A tryptophan sits on one of the target's helices, next to the β-strand that ends its chain. The target is a cyanobacterial alpha/beta fold hydrolase, possibly just one domain of it, and the binder is a 78-residue miniprotein. All structures and outcomes here come from computation, not experiment.

Target sequence: MVLPVRNARIRLSQGQLFSREVGHGRAIVFLHGSWSDGSEWLPVMEQLADQFHCLAPDLLGCGESDRLTLNYSVDSQVESLADYLEALKLRDLLLVGRG

Starting binder: MIFVMRISDRKKAREKLREQLELMEEGEREFKEFLKEQGLPHESEEIIRKQFEKLIETLEEMEDSGQDFADINPKDLQ

This is the structural model for those sequences.
């Protein structure tokens, strides 16, 4: 049984952030790498959806998130993602990313 | 490389997010310099598939063991 991928938009002070999510359970937030967006994680998220609540936000300036400026500073992106996590009230989560 | 980290603290979350975003900014700069000299670098589909398989195993193991961190380095998958 394939659980549906859900799309969400969350308004943050620096713009609207788009995310994809699937499943339920312990939260895993997937951070995409350079020149990409959260869709790169869908194959993994779909396999984990029976066990985990998988969420893959697009960083501001990427994918379907707002592009209000040509350059988002590291500080701005940190604040946006921290606000994203706070808005979802995620307390005990796994964070996955690319180095 | 793919990392996995358990986050139970907002302060640690912010620290890790900053670390990640700084690494992405550095990587983008290095990538642009590489493109000026050569064509695009590529990881094979096989390496990407193996990384994802290992990631799924790692996430399942971390749930069972209580482990807080893991790295998945493509060099270790060949």

The binder's opening strand pairs with the target's L93 to G99. Its first helix runs along the target helix from V74 to E86, and its second covers that tryptophan, W41, along with the target's V44 and L48. Every swap is made in the binder, on the best design so far.

After R14K and F52K in trial 1, the binder is predicted to hold the target about as tightly as the starting design does. On the first helix, K14 preserves the arginine's salt bridge to the target's E79. On the second, K52 lies against the target's W41 and V44 as the phenylalanine did, and adds a salt bridge to E40 and a hydrogen bond to its backbone. The new bonds bring no net gain in this pairing, and neither swap is kept.

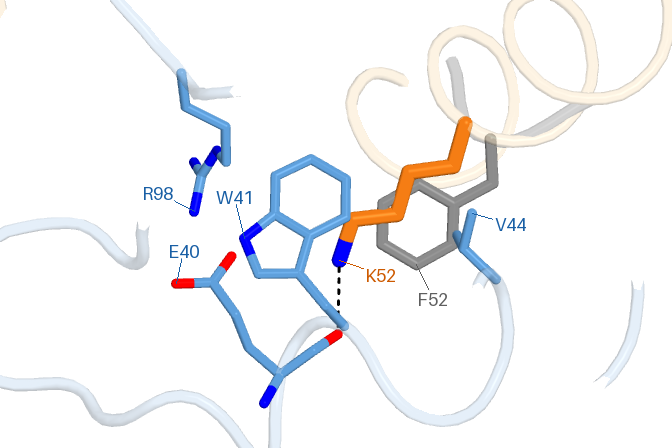
F52K beside the target's E40, W41, V44 and R98, with the old side chain gray, the new one orange and target residues blue. The close-ups each come from a single predicted structure, whose polar contacts are dashed; some don't hold up in repeat predictions, and the text doesn't count them.

With M5I and E60I in trial 2, the binder may well bind more avidly, by the predictions. I5 retains the strand's backbone hydrogen bond to the target's L95 and now rests its side chain there too. On the second helix, E60 only grazed the target's Q51, whereas I60 meets L48. Isoleucine suits strands and nonpolar neighbors, so either swap could be responsible. Both are carried forward.

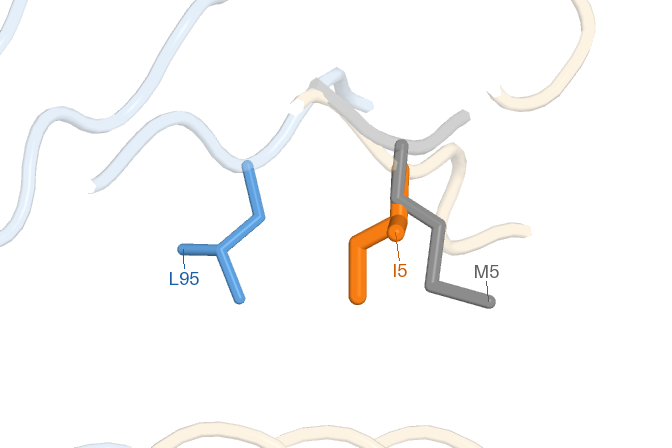
M5I beside the target's L95.

In trial 3 the binder is altered by F52K alone, and its predicted grip tightens greatly. The lysine again reaches the target's E40, both side chain and backbone, while staying against W41 and V44. Its hydrocarbon stem probably replaces enough of the ring's packing while its charged tip finds a partner, despite the target's R98 nearby. The contrast with trial 1 could reflect R14K there or the two isoleucines here. F52K is kept.

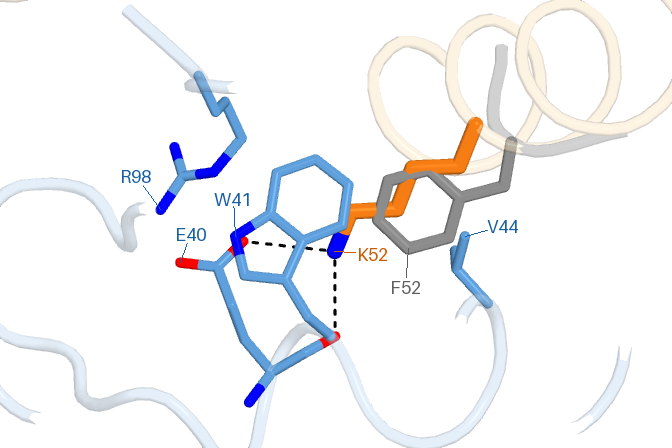
F52K among the target's E40, W41, V44 and R98.

With N73S in place in trial 4, predicted binding falls. Neither side chain at this loop position makes lasting contact with the target. Nearby, though, the binder's D68 loses its salt bridge to the target's R26, and its F69 leaves L93. The asparagine may help shape the loop that presents them, and it stays.

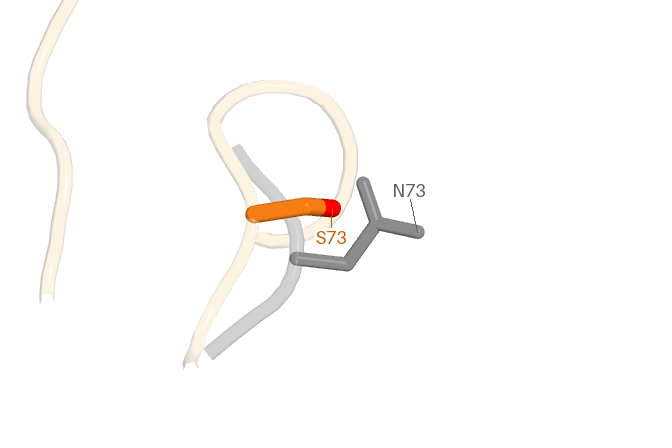
N73S, with no target residue close enough to draw.

After D9Y and E28S in trial 5, the modelled hold is far looser than that of the best design so far. Loop position 9 hardly reaches the target's R91 as either residue. On the first helix, E28 hydrogen-bonds to the target's S34, including its backbone, while the shorter S28 only touches G99. Losing those bonds is a plausible cause, but the tyrosine may contribute, and the binder's D68 also parts from the target's R26. Both swaps are dropped.

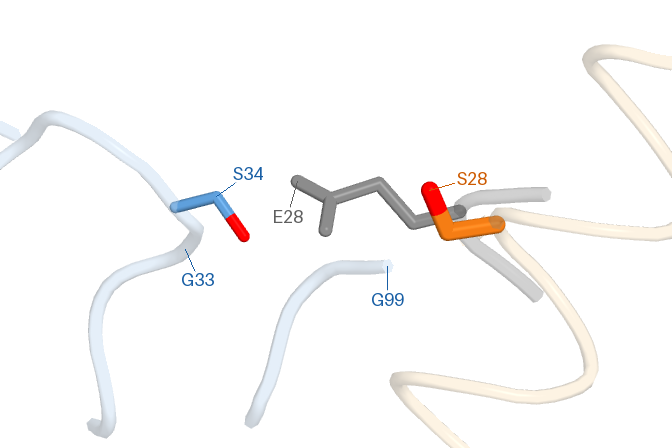
E28S near the target's G33, S34 and G99.

With I5V and R18Q in trial 6, the binder is expected to bind less avidly. V5 preserves the backbone pairing with the target's L95. On the first helix, Q18 still touches the target's V78, but offers D75 a neutral hydrogen bond in place of a salt bridge. The missing charge is the most visible change, although the smaller valine cannot be ruled out. Neither is kept.

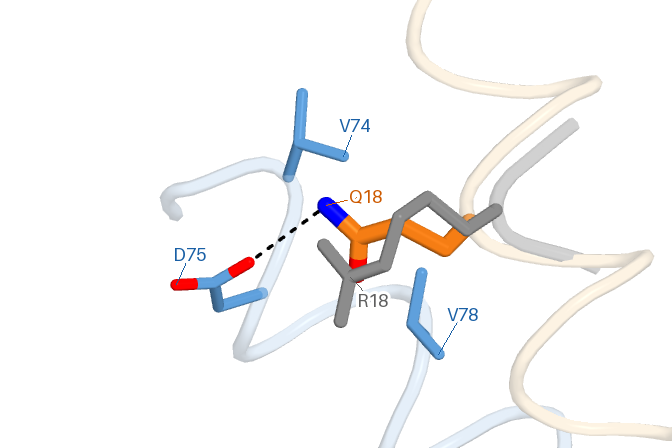
R18Q beside the target's V74, D75 and V78.

Trial 7 alters the binder by R14Q, and its computed grip loosens sharply. R14 lies across the target's V78, E79 and A82 and forms salt bridges with E79 and D83. Q14 manages only contact with V78 and a hydrogen bond to E79. This acidic stretch appears to need a long, positive side chain, which fits lysine preserving the E79 bridge in trial 1. The arginine stays.

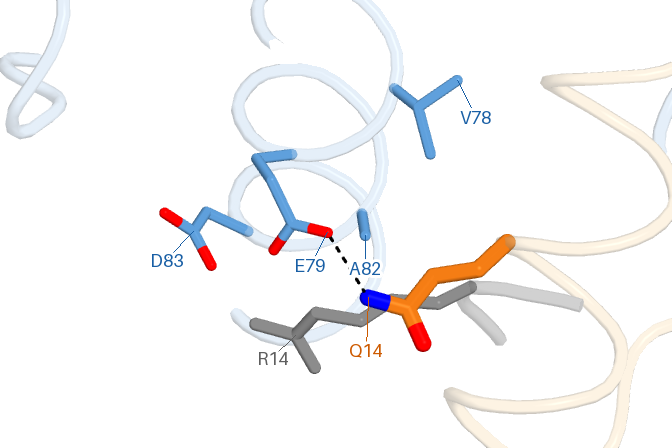
R14Q facing the target's V78, E79, A82 and D83.

With A13M and S44R in place in trial 8, predicted binding rises. On the first helix, A13 has no stable contact, but M13 reaches the target's A82 and L85. On the second, S44 is likewise out of contact, and R44 only brings a positive charge near the target's R98. The added nonpolar packing is the likelier benefit, though the swaps are not tested apart. Both are carried forward.

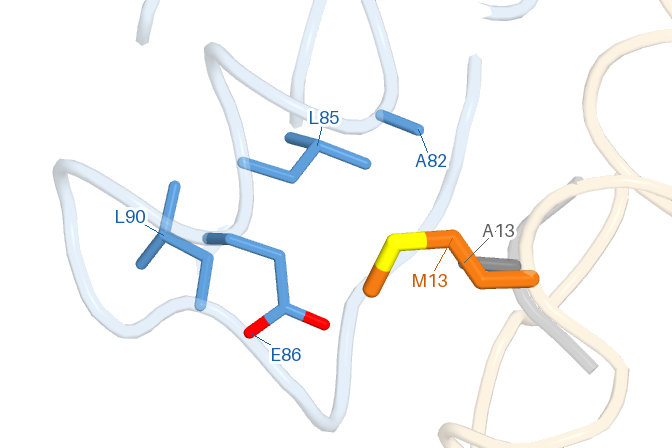
A13M near the target's A82, L85, E86 and L90.

After M13L and G27T in trial 9, the binder is predicted to hold on about as tightly as the best design so far. L13 still touches the target's A82 but no longer L85. Position 27, on the same helix, just brushes the target's G99 before and after. Position 13 seems to tolerate another sizable nonpolar residue, at least in this pairing. Neither swap is adopted.

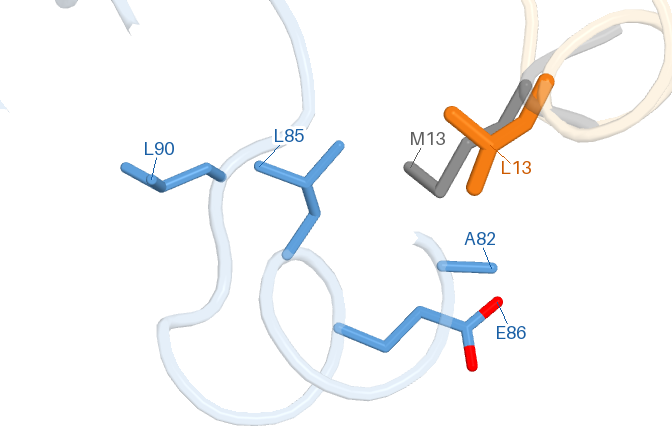
M13L near the target's A82, L85, E86 and L90.

With L59Q and F69L in trial 10, the binder is expected to bind far less avidly, and it cannot be placed reliably on the target. Before the swaps, L59 on the second helix rests against the target's L48 and F52, and F69 in the loop beyond nestles among R26, A27, F52, L93 and L94. Making one polar and shrinking the other probably undermines a shared hydrophobic patch, but there are no dependable new contacts to confirm it. Both are discarded.

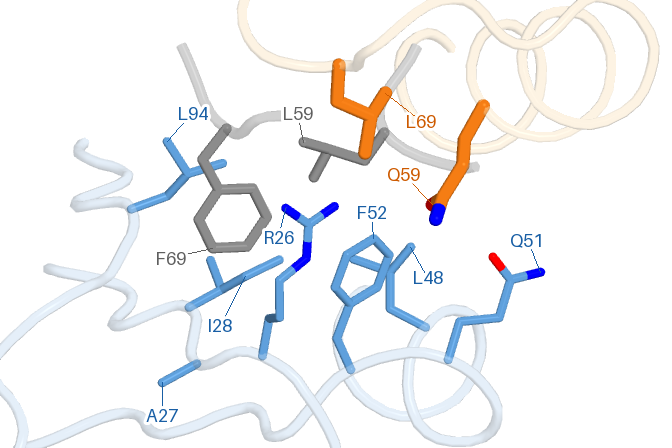
F69L and L59Q laid onto the earlier design's pose, near the target's R26, A27, L48, F52 and L94.

In trial 11 the binder is altered by R14K and E63S, and its predicted grip stays much as it was. K14 reproduces the arginine's packing and its salt bridge to the target's E79, supporting the idea that either long, positive residue can serve. On the second helix, S63 gives up the glutamate's salt bridge to the target's R26, but hydrogen-bonds to Q51 and still touches F52. That bridge looks replaceable, unless the swaps offset each other. Neither is kept.

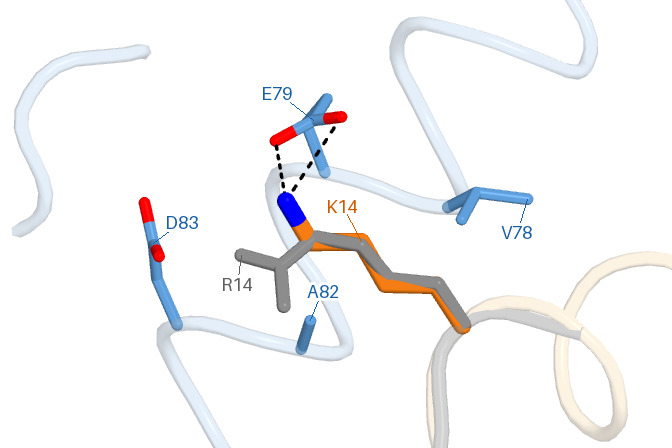
R14K facing the target's V78, E79, A82 and D83.

With I2V and D68W in place in trial 12, computed binding falls steeply. I2 lies on the target's W41, whereas V2 sits on L94 and V96. In the loop, W68 trades a salt bridge with the target's R26 for packing on R26, F52 and L94. The binder's strand also slips by two residues: its F3 pairs with the target's L95 instead of G97, and its M1 lets go of G99. This shift probably explains the loss, though either swap could trigger it. Both are dropped.

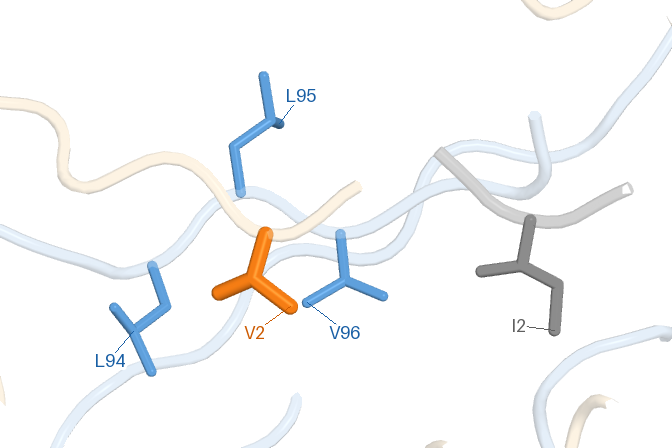
I2V beside the target's L94, L95 and V96, with the old binder laid onto the new pose.

After R18E and L59Q in trial 13, the predicted hold is far looser than that of the best design so far, and no trustworthy bound arrangement emerges. R18E puts a negative charge where a salt bridge to the target's D75 was, and L59Q puts an amide where leucine met the target's L48 and F52. Both L59Q variants lose their placement, which casts suspicion on it, but charge repulsion could also be enough here. Neither swap is kept.

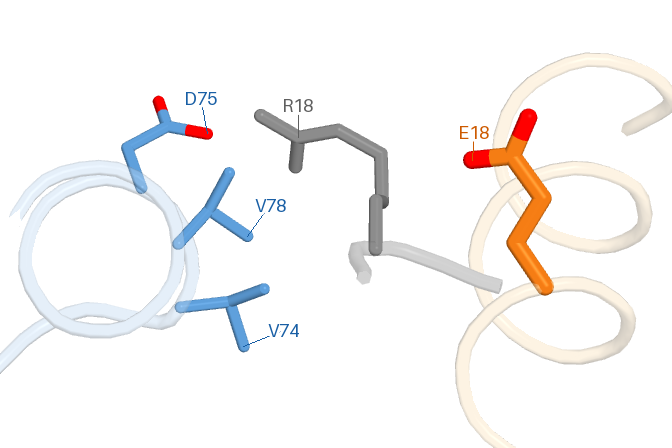
R18E laid onto the earlier design's pose, near the target's V74, D75 and V78.

With F31W in trial 14, the predictions suggest the binder binds less avidly. F31, on the first helix, only skims the target's G99, and W31 makes no persistent contact. Elsewhere, the binder's L55 and F69 lose touch with the target's W41 and A27, respectively. The larger ring may disturb the binder's own packing, though the contacts do not settle this. The phenylalanine stays.

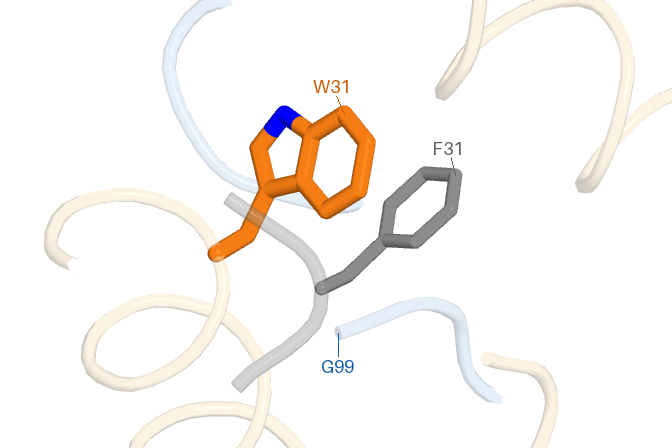
F31W near the target's G99.

Trial 15 alters the binder by M24E, and its modelled grip loosens. M24, on the first helix, fits against the target's L31, G97 and R98. E24 touches G33 and R98 but forms no salt bridge, and the binder's Q20 and E28 lose hydrogen bonds to the target's L95 backbone and S34, respectively. A flexible nonpolar chain seems to suit this spot better than an unpaired charge, so the methionine stays.

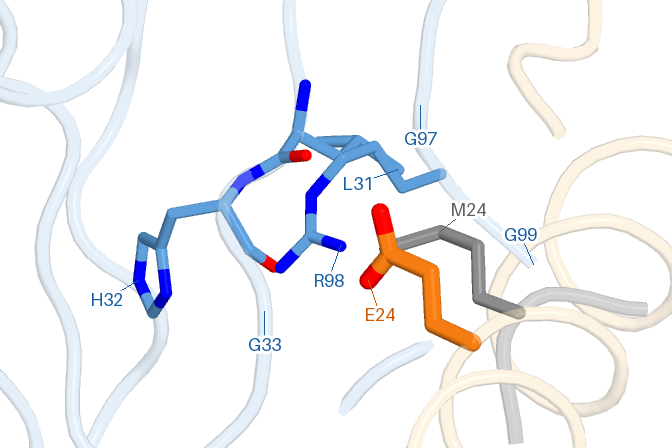
M24E among the target's L31, G33, G97 and R98.

With L21I and I48N in place in trial 16, predicted binding falls. On the first helix, I21 keeps the target's Q77 and V78 but exchanges L81 for V74. On the second, I48 leans on the target's R98, while N48 makes no regular contact, and the binder's K52 loses its hydrogen bond to the target's E40 backbone. Both new residues favor helices less than the old ones, so either could cost packing or stability. Both are dropped.

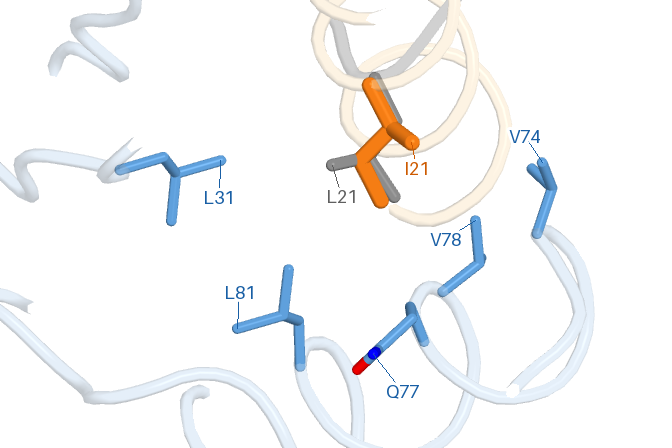
L21I near the target's L31, V74, Q77, V78 and L81.

The best design overall comes from trial 8. It carries M5I, A13M, S44R, F52K and E60I, has a confidently modelled interface, and is predicted to bind far better than the start.

Final binder: MIFVIRISDRKKMREKLREQLELMEEGEREFKEFLKEQGLPHEREEIIRKQKEKLIETLIEMEDSGQDFADINPKDLQ

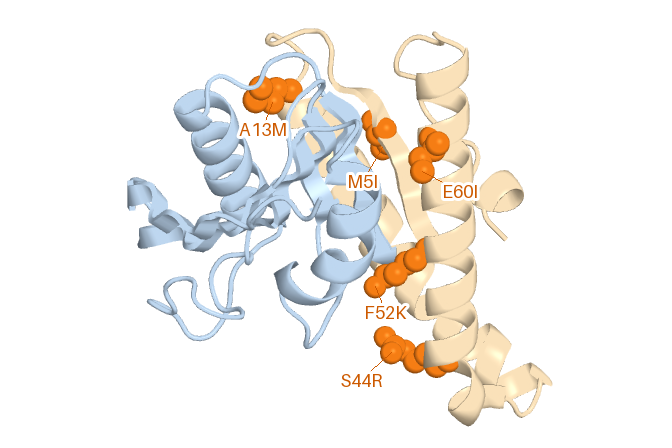
The final complex, with the target pale blue, the binder pale orange and side chains that differ from the start as orange spheres.

For this target, the predictions favor a strand whose positions 1, 3, 5 and 7 pair with the target's G99, G97, L95 and L93. On the binder's first helix, they favor a long, positive side chain at 14 facing the target's E79, and methionine over glutamate at 24. Evidence from paired swaps also points to a sizable nonpolar residue at 13, arginine at 18 for the target's D75, leucine at 21, and glutamate at 28 for the target's S34.

On the second helix, the clearest predicted gain is lysine at 52, lying across the target's W41 and V44 to reach E40. The patch around the target's L48, F52 and L94 appears to want nonpolar cover from the binder's L59, I60 and F69, though none is tested alone. The predictions argue against neutralizing position 14, putting a polar residue at 59 or an acid at 18, and shifting the strand pairing. They also favor keeping the binder's F31 and N73, where swaps weaken modelled binding even though those residues make little or no contact with the target.